The binder covers a patch of an N-acetyltransferase from Paracoccus where helices and loops present a largely nonpolar surface, with arginines around it. The starting design is a 92-residue helical minibinder that lays its first two helices against this patch.

Target sequence: MPNDLSRFAHHPVCEGIAPAHLDAAAALFWQAFGREVLPFPTSAARGVALIRHALRAEKALSALDPQGALAALVGIRDAEGGFLAPEAGAFAQVWGCLGGGLERVTNALHRSGPETADMVLDGLVVRPDLRGQGYGRALIAAASHRAARRGYHGLRAEVARANAAARALYLSLGFQPLGQSRIGWPWSGPAEIMRLEIPAAHKSRSSRPPVPEA

Starting binder: MNIEKAEKLYDNAIKISKEKFDRLGEKLIKYDEQDDLEKTKKIFKKLIKLADKIEYVLNKMEKIIKKNPDDIEKFKKLVKKYNKLIKKLEKI

Here is the predicted structure of the unmutated complex.
Amino acid sequence: MPNDLSRFAHHPVCEGIAPAHLDAAAALFWQAFGREVLPFPTSAARGVALIRHALRAEKALSALDPQGALAALVGIRDAEGGFLAPEAGAFAQVWGCLGGGLERVTNALHRSGPETADMVLDGLVVRPDLRGQGYGRALIAAASHRAARRGYHGLRAEVARANAAARALYLSLGFQPLGQSRIGWPWSGPAEIMRLEIPAAHKSRSSRPPVPEA
Amino acid sequence: MNIEKAEKLYDNAIKISKEKFDRLGEKLIKYDEQDDLEKTKKIFKKLIKLADKIEYVLNKMEKIIKKNPDDIEKFKKLVKKYNKLIKKLEKI
Repeated sequence: MPNDLSRFAHHPVCEGIAPAHLDAAAALFWQAFGREVLPFPTSAARGVALIRHALRAEKALSALDPQGALAALVGIRDAEGGFLAPEAGAFAQVWGCLGGGLERVTNALHRSGPETADMVLDGLVVRPDLRGQGYGRALIAAASHRAARRGYHGLRAEVARANAAARALYLSLGFQPLGQSRIGWPWSGPAEIMRLEIPAAHKSRSSRPPVPEA
Repeated sequence: MNIEKAEKLYDNAIKISKEKFDRLGEKLIKYDEQDDLEKTKKIFKKLIKLADKIEYVLNKMEKIIKKNPDDIEKFKKLVKKYNKLIKKLEKI
């Protein structure tokens, strides 16, 4: 059934990344984004270790395959920070006393995306053998629910223009383009900023009262 | 020189910079896999020097293209400076 919504009901999505899946998450993220994480080629062993030390498990959503293995993940960036923590000391953990120089290189070259009060998707990756089975859509749906629960009015994706598949997925889910930005390295192609409006939180199905502000 | 030629020179500098980072990264992988600490340190130093020089020169070239495209003589000087910096790094 090409439009069967029941497919999404069979994609368990977890808040964060369970401890048992952290190594797989680092490997999957490096496989997809290693060249966006570092401005030069790096061995998989070093790059996966870098991500493993830098990732914040709570700044992600993960999806599992039917056997309970990690199938996909999406990083989250919000007011409390993003998926990869710059303060984690990951360069020193991986490269020792030489890590400070590489960290400085990365920071000096990297162009951040536009500042925003929206929640931002910070890398979406599906295991290659599981693409086209709805994992990406399930993760984005879960991220939109997280944004709504956290009081965000928008959810953004920063999509490389060369990534037509990701763009098509976001458009199909109601994201609208806002414009372009140069994000990443000086040689990175332009990225399109896409935004999904999150309707004002209405708790008609929730029995929990609004949290009073301090 | 006109704005179209300046944009092509800037794009070429960006391309060359990526190629140099790629080449240094491949050497870093090689020497790291060999446990050659001295050569690994040298590659780290080259990456740092390349990044600092490229950030400075490329940012100024981009500003001229976007804001002061009539400042062709300054742009030509930046291209020459960039080319000299790249040649020096190849010798190291």

All structures and binding outcomes here are computed, and none has been tested by experiment. Mutations are always in the binder, and each mutant is built from and compared with the reference, the best design so far.

G25L replaces a helix 1 glycine that only grazes the target's F40 and P41. Carrying it, the binder is predicted to bind far less well than the reference. No reliable bound structure emerges. The helix probably passes too close to this target loop to leave room for leucine.

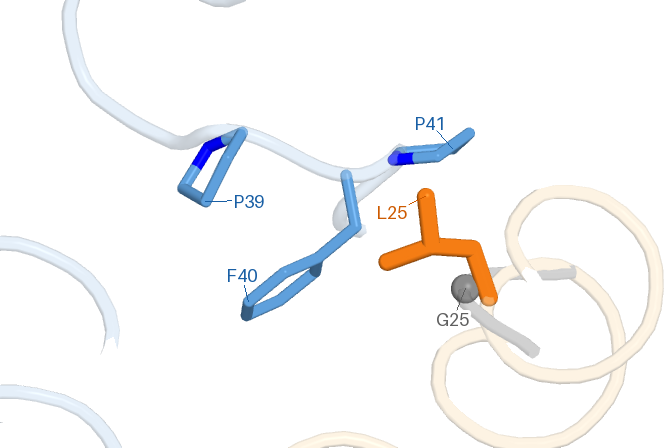
G25L overlaid on the reference pose near target P39, F40 and P41, with the old side chain gray, the new one orange and target residues blue. Throughout, dashed lines are the polar contacts of just the one model drawn; some don't hold up in repeat predictions, and the text doesn't count them.

D22W/E62A changes two acids: D22 pairs with target R35 and rests on P41, while E62 pairs with target R111. In this binder, the pair sharply reduces predicted binding. The mutant has no dependable pose. Neither replacement can form a salt bridge, though their separate costs are unknown.

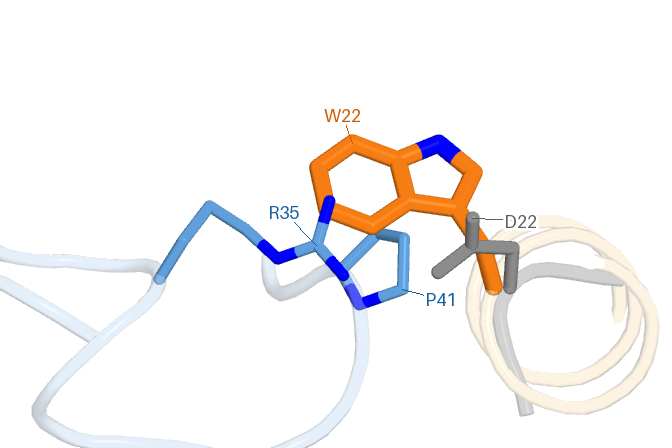
D22W overlaid on the reference pose beside target R35 and P41.

T40R/E62K alters T40, which has no steady target contact, and again E62, the partner of target R111. The change badly hurts modelled binding. No convincing complex forms. Lysine facing arginine could turn attraction into repulsion, but T40R may also contribute.

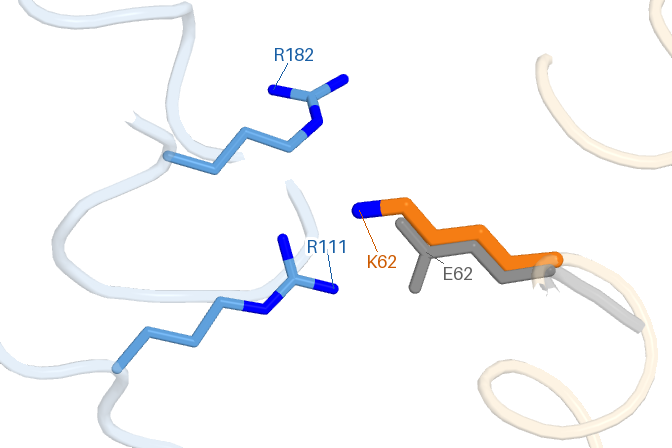
E62K overlaid on the reference pose near target R111 and R182.

In I14P/F44W, the original I14 lies against target P186 and W187, and F44 against target W95, L98 and L102. This mutant is expected to bind much more weakly than the reference. The proline loses its hold on the target, while the tryptophan meets target F40, G101, L102 and V105, leaving W95 and L98. Proline may disrupt helix 1, and the larger ring may fit poorly.

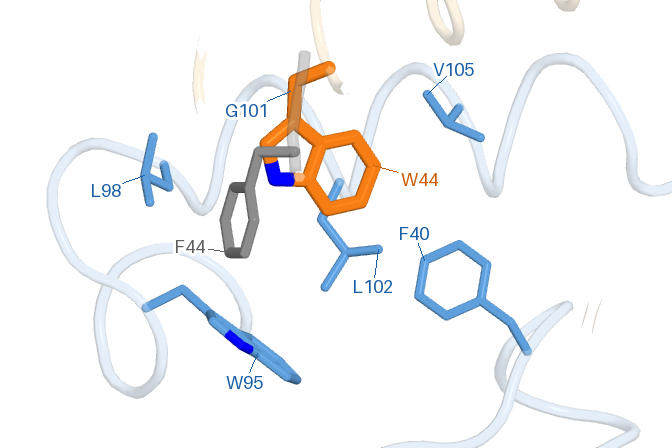
F44W among target F40, W95, L98, G101, L102 and V105.

K18H/E62M replaces K18, which lies on target W187 near the like charge of R35, together with the salt-bridging E62. The pair greatly reduces computed binding. Its placement on the target is uncertain. Losing the acid is a common thread in the E62 mutants, but each carries a second mutation that could be responsible.

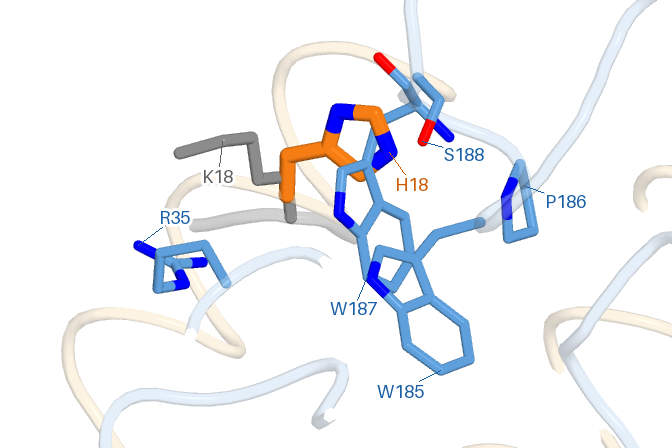
K18H overlaid on the reference pose near target R35, P186 and W187.

S17T adds a methyl group to a serine that brushes target W187. The change is about neutral for predicted binding. Threonine touches W187 just as lightly. Elsewhere, binder N59 gains a hydrogen bond to target R111 while contacts with target S43 and A108 lapse, suggesting little net gain.

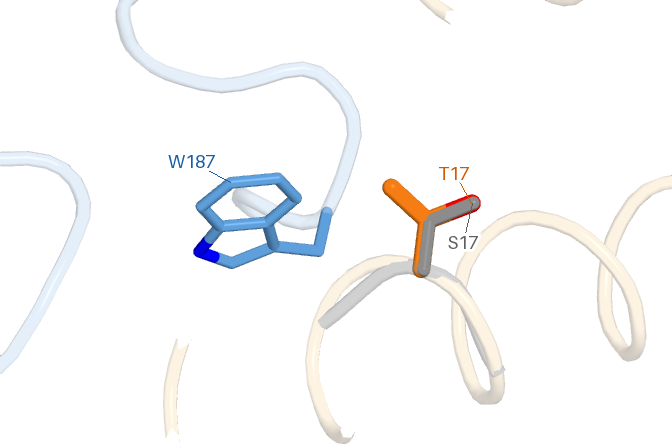
S17T beside target W187.

L47I changes a helix 2 leucine that sits against target F40. Carrying it, the binder is severely impaired in modelled binding. No trustworthy pose is found. Isoleucine is the same size but branches closer to the backbone, so shape probably matters here as well as hydrophobicity.

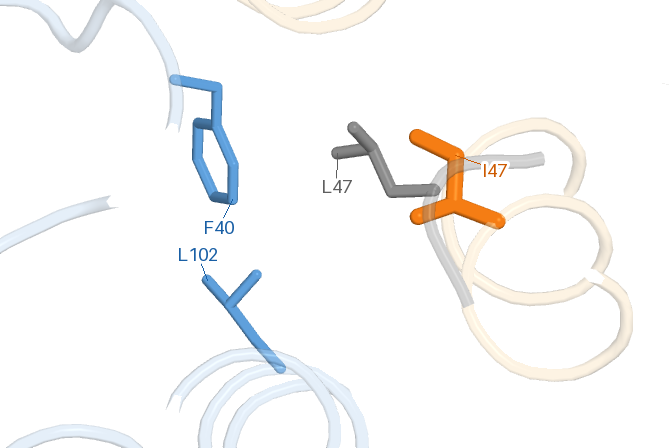
L47I near target F40 and L102.

D32E/A51Y lengthens D32, which forms a salt bridge with target R46, and enlarges A51, which nestles against target V105 and L109. Together they cut predicted binding steeply. The complex cannot be modelled with confidence. Tyrosine crowding an alanine-sized space is a plausible cause, although the longer acid could also misalign its salt bridge.

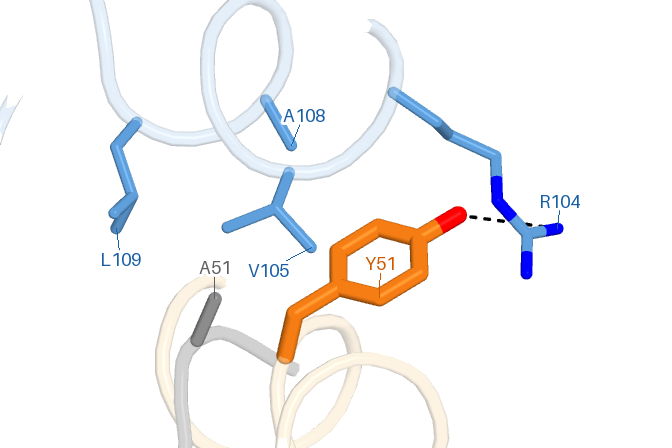
A51Y near target R104, V105, A108 and L109.

L28N puts a polar residue in place of a leucine lying on target F40. The change helps predicted binding, and this mutant becomes the reference. Asparagine makes no steady target contact, but binder I54 now reaches target L109, L58 reaches P186, and N59 hydrogen-bonds to R111. Removing leucine may let helix 2 settle more closely. The E62 salt bridge disappears, so this design evidently can do without it.

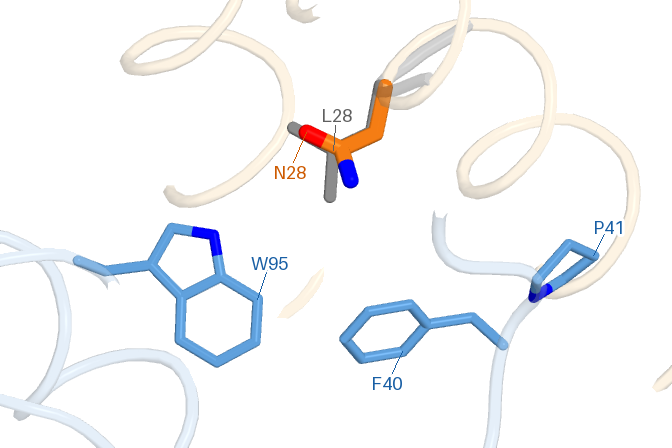
L28N near target F40, P41 and W95.

N28L/K39S restores the leucine and shortens K39; neither N28 nor K39 steadily touches the target. This mutant is predicted to bind less well than the reference. Leucine returns to target F40, serine stays clear, and binder N59 loses its hydrogen bond. This fits a preference for asparagine at 28, though K39S is not tested alone.

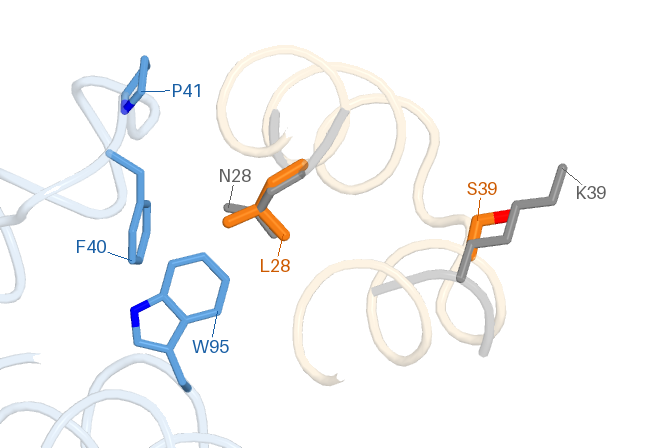
N28L/K39S, with target F40, P41 and W95.

N28L/K74G combines the same reversal with a change at K74, a helix 3 residue with no steady target contact. The combination strongly reduces computed binding. Leucine again meets target F40, but the pose shifts, pulling binder E26 off target P41 and both A51 and I54 off target L109. Glycine may loosen the supporting helix, adding to any cost of the leucine.

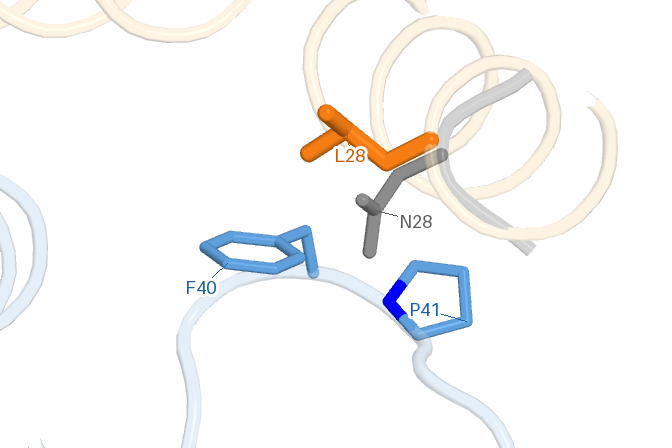
N28L beside target F40 and P41.

K18W/I54F puts aromatic rings in place of K18, which sits by target W187 and R35, and I54, which touches target L109. The change greatly hurts expected binding. Tryptophan keeps the W187 contact, but phenylalanine finds no steady partner, and binder A51 also leaves L109. The added bulk may spoil the fit, even though the E62 salt bridge returns.

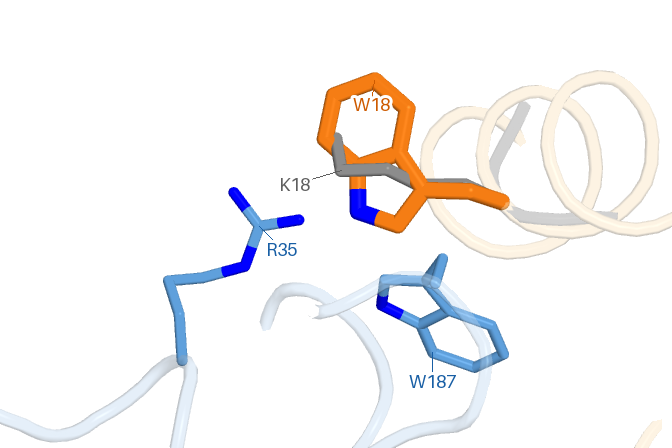
K18W near target R35 and W187.

K18G removes the side chain lying on target W187 near R35. Carrying it, the binder is essentially unchanged in predicted binding, and the reference stays. Glycine only skims W187, while binder D11 and E62 gain salt bridges to target R182 and R111. Those gains and the relief of repulsion may offset the lost packing.

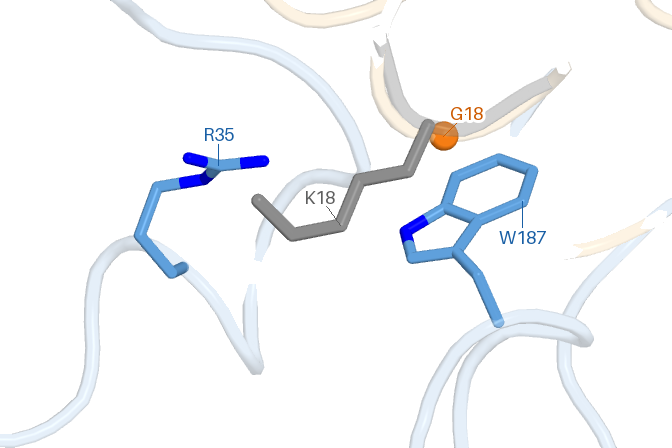
K18G near target R35 and W187.

I14V/K18G repeats that removal and trims I14, which rests on target P186 and W187. In this binder, the pair boosts predicted binding, and both mutations enter the reference. Valine keeps the same partners, and the D11 and E62 salt bridges appear again. Since K18G alone is neutral, valine probably makes the difference, perhaps through a snugger fit, though it may need the glycine alongside it.

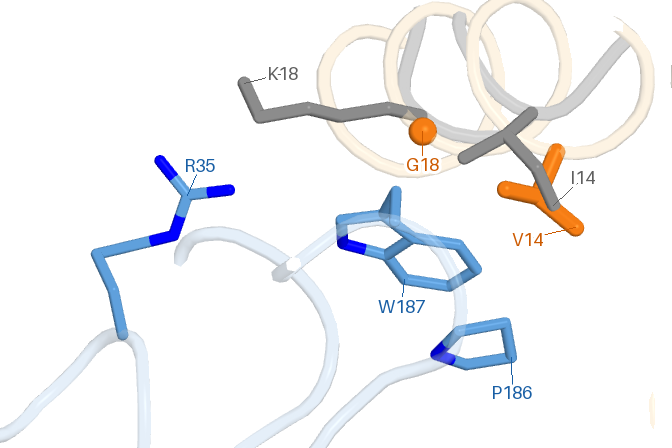
I14V/K18G beside target R35, P186 and W187.

E55W replaces a glutamate lying against target A108. The change hurts modelled binding heavily. Tryptophan reaches target L109, P186 and W187, but the pose shifts: binder Y10 and D11 leave target R182, and F21 leaves L109. The ring seems to win its contacts by displacing existing ones.

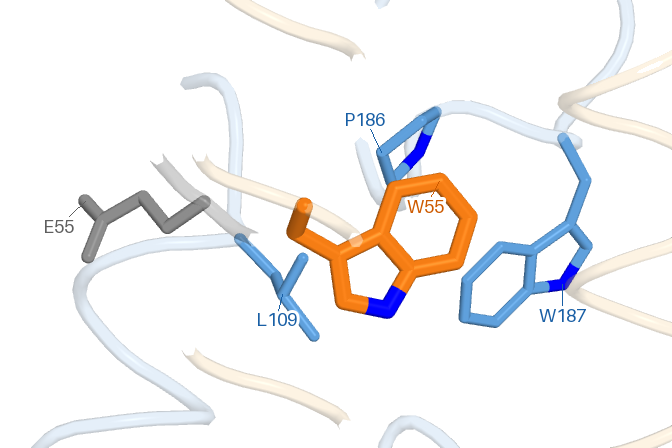
E55W with target L109, P186 and W187, the old binder overlaid on the new pose.

Y10Q/N28T changes Y10, which leans on target R182, and N28, which in this reference grazes target F40 and P41. The mutant is expected to bind more weakly than the reference. Glutamine makes no steady contact, and threonine only brushes P41. Aromatic rings pair well with arginine, so losing tyrosine may be costly, but N28T could share the blame.

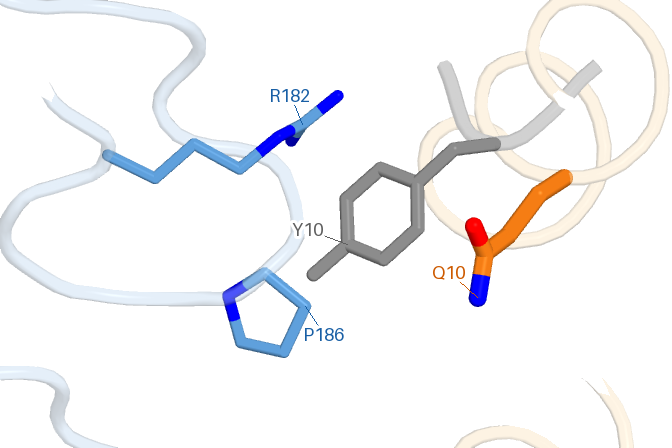
Y10Q near target R182 and P186.

F21E/E26Y replaces F21, which sits among target F40, V105, L109 and W187, and E26, which lightly touches target P41. The pair drastically reduces predicted binding. No credible pose remains. Burying a charge in that nonpolar cluster is the likelier cause, although tyrosine's effect is not separated.

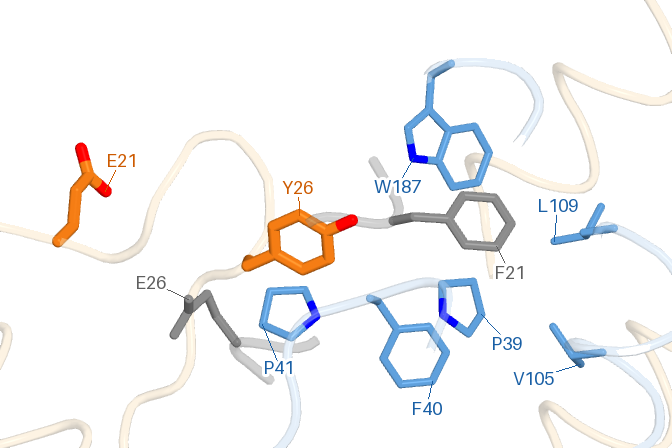
F21E/E26Y overlaid on the reference pose near target F40, P41, V105, L109 and W187.

E19K/I48F reverses the charge of E19, which has no steady target contact, and enlarges I48, which lies over target G101. The change helps computed binding, and both mutations are kept. Lysine still has no partner, and phenylalanine still covers G101. A flat ring may suit the backbone that glycine leaves exposed, but the contacts do not explain the gain or show which mutation provides it.

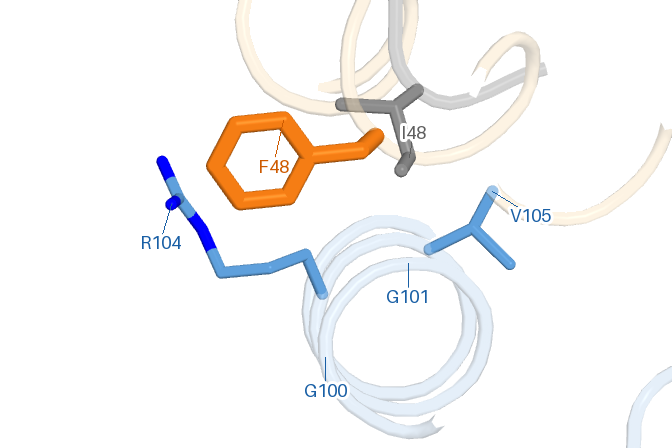
I48F near target G100, G101, R104 and V105.

The best design overall carries I14V/K18G/E19K/L28N/I48F. It has a confidently modelled interface and is predicted to bind far better than the starting design.

Final binder: MNIEKAEKLYDNAVKISGKKFDRLGEKNIKYDEQDDLEKTKKIFKKLFKLADKIEYVLNKMEKIIKKNPDDIEKFKKLVKKYNKLIKKLEKI

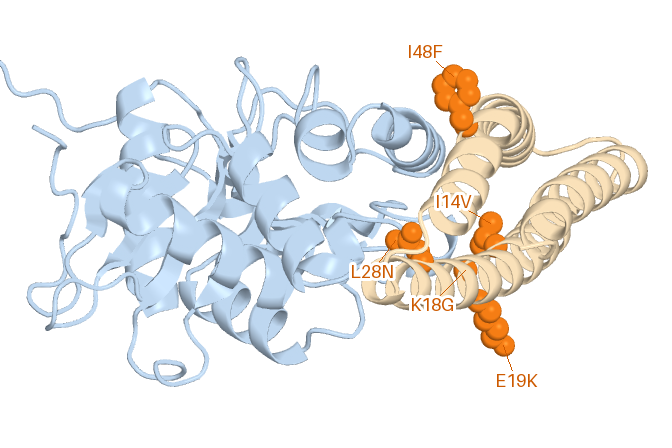
The final complex, with the target pale blue, the binder pale orange and side chains that differ from the start shown as orange spheres.

Against this target, the predictions favor a closely fitted nonpolar center. Binder F21 and L47 engage target F40 and V105, F44 covers target W95, L98 and L102, and V14 meets target P186 and W187. The favored design keeps glycine at 25 and alanine at 51, where space seems tight, and has asparagine rather than leucine at 28. Phenylalanine at 48 fits over target G101, while position 18 can do without a side chain.

Around this center, the favored design matches arginines with acids: binder D11, D22, D32, D52 and E62 pair with target R182, R35, R46, R104 and R111, respectively, with binder Y10 also against R182. The value of each individual bridge remains uncertain.

The predictions argue most directly against leucine at 25, isoleucine at 47 and tryptophan at 55. With less certainty, because these come in paired mutations, they also disfavor a charge at 21, larger rings at 44, 51 or 54, proline at 14 and glycine at 74.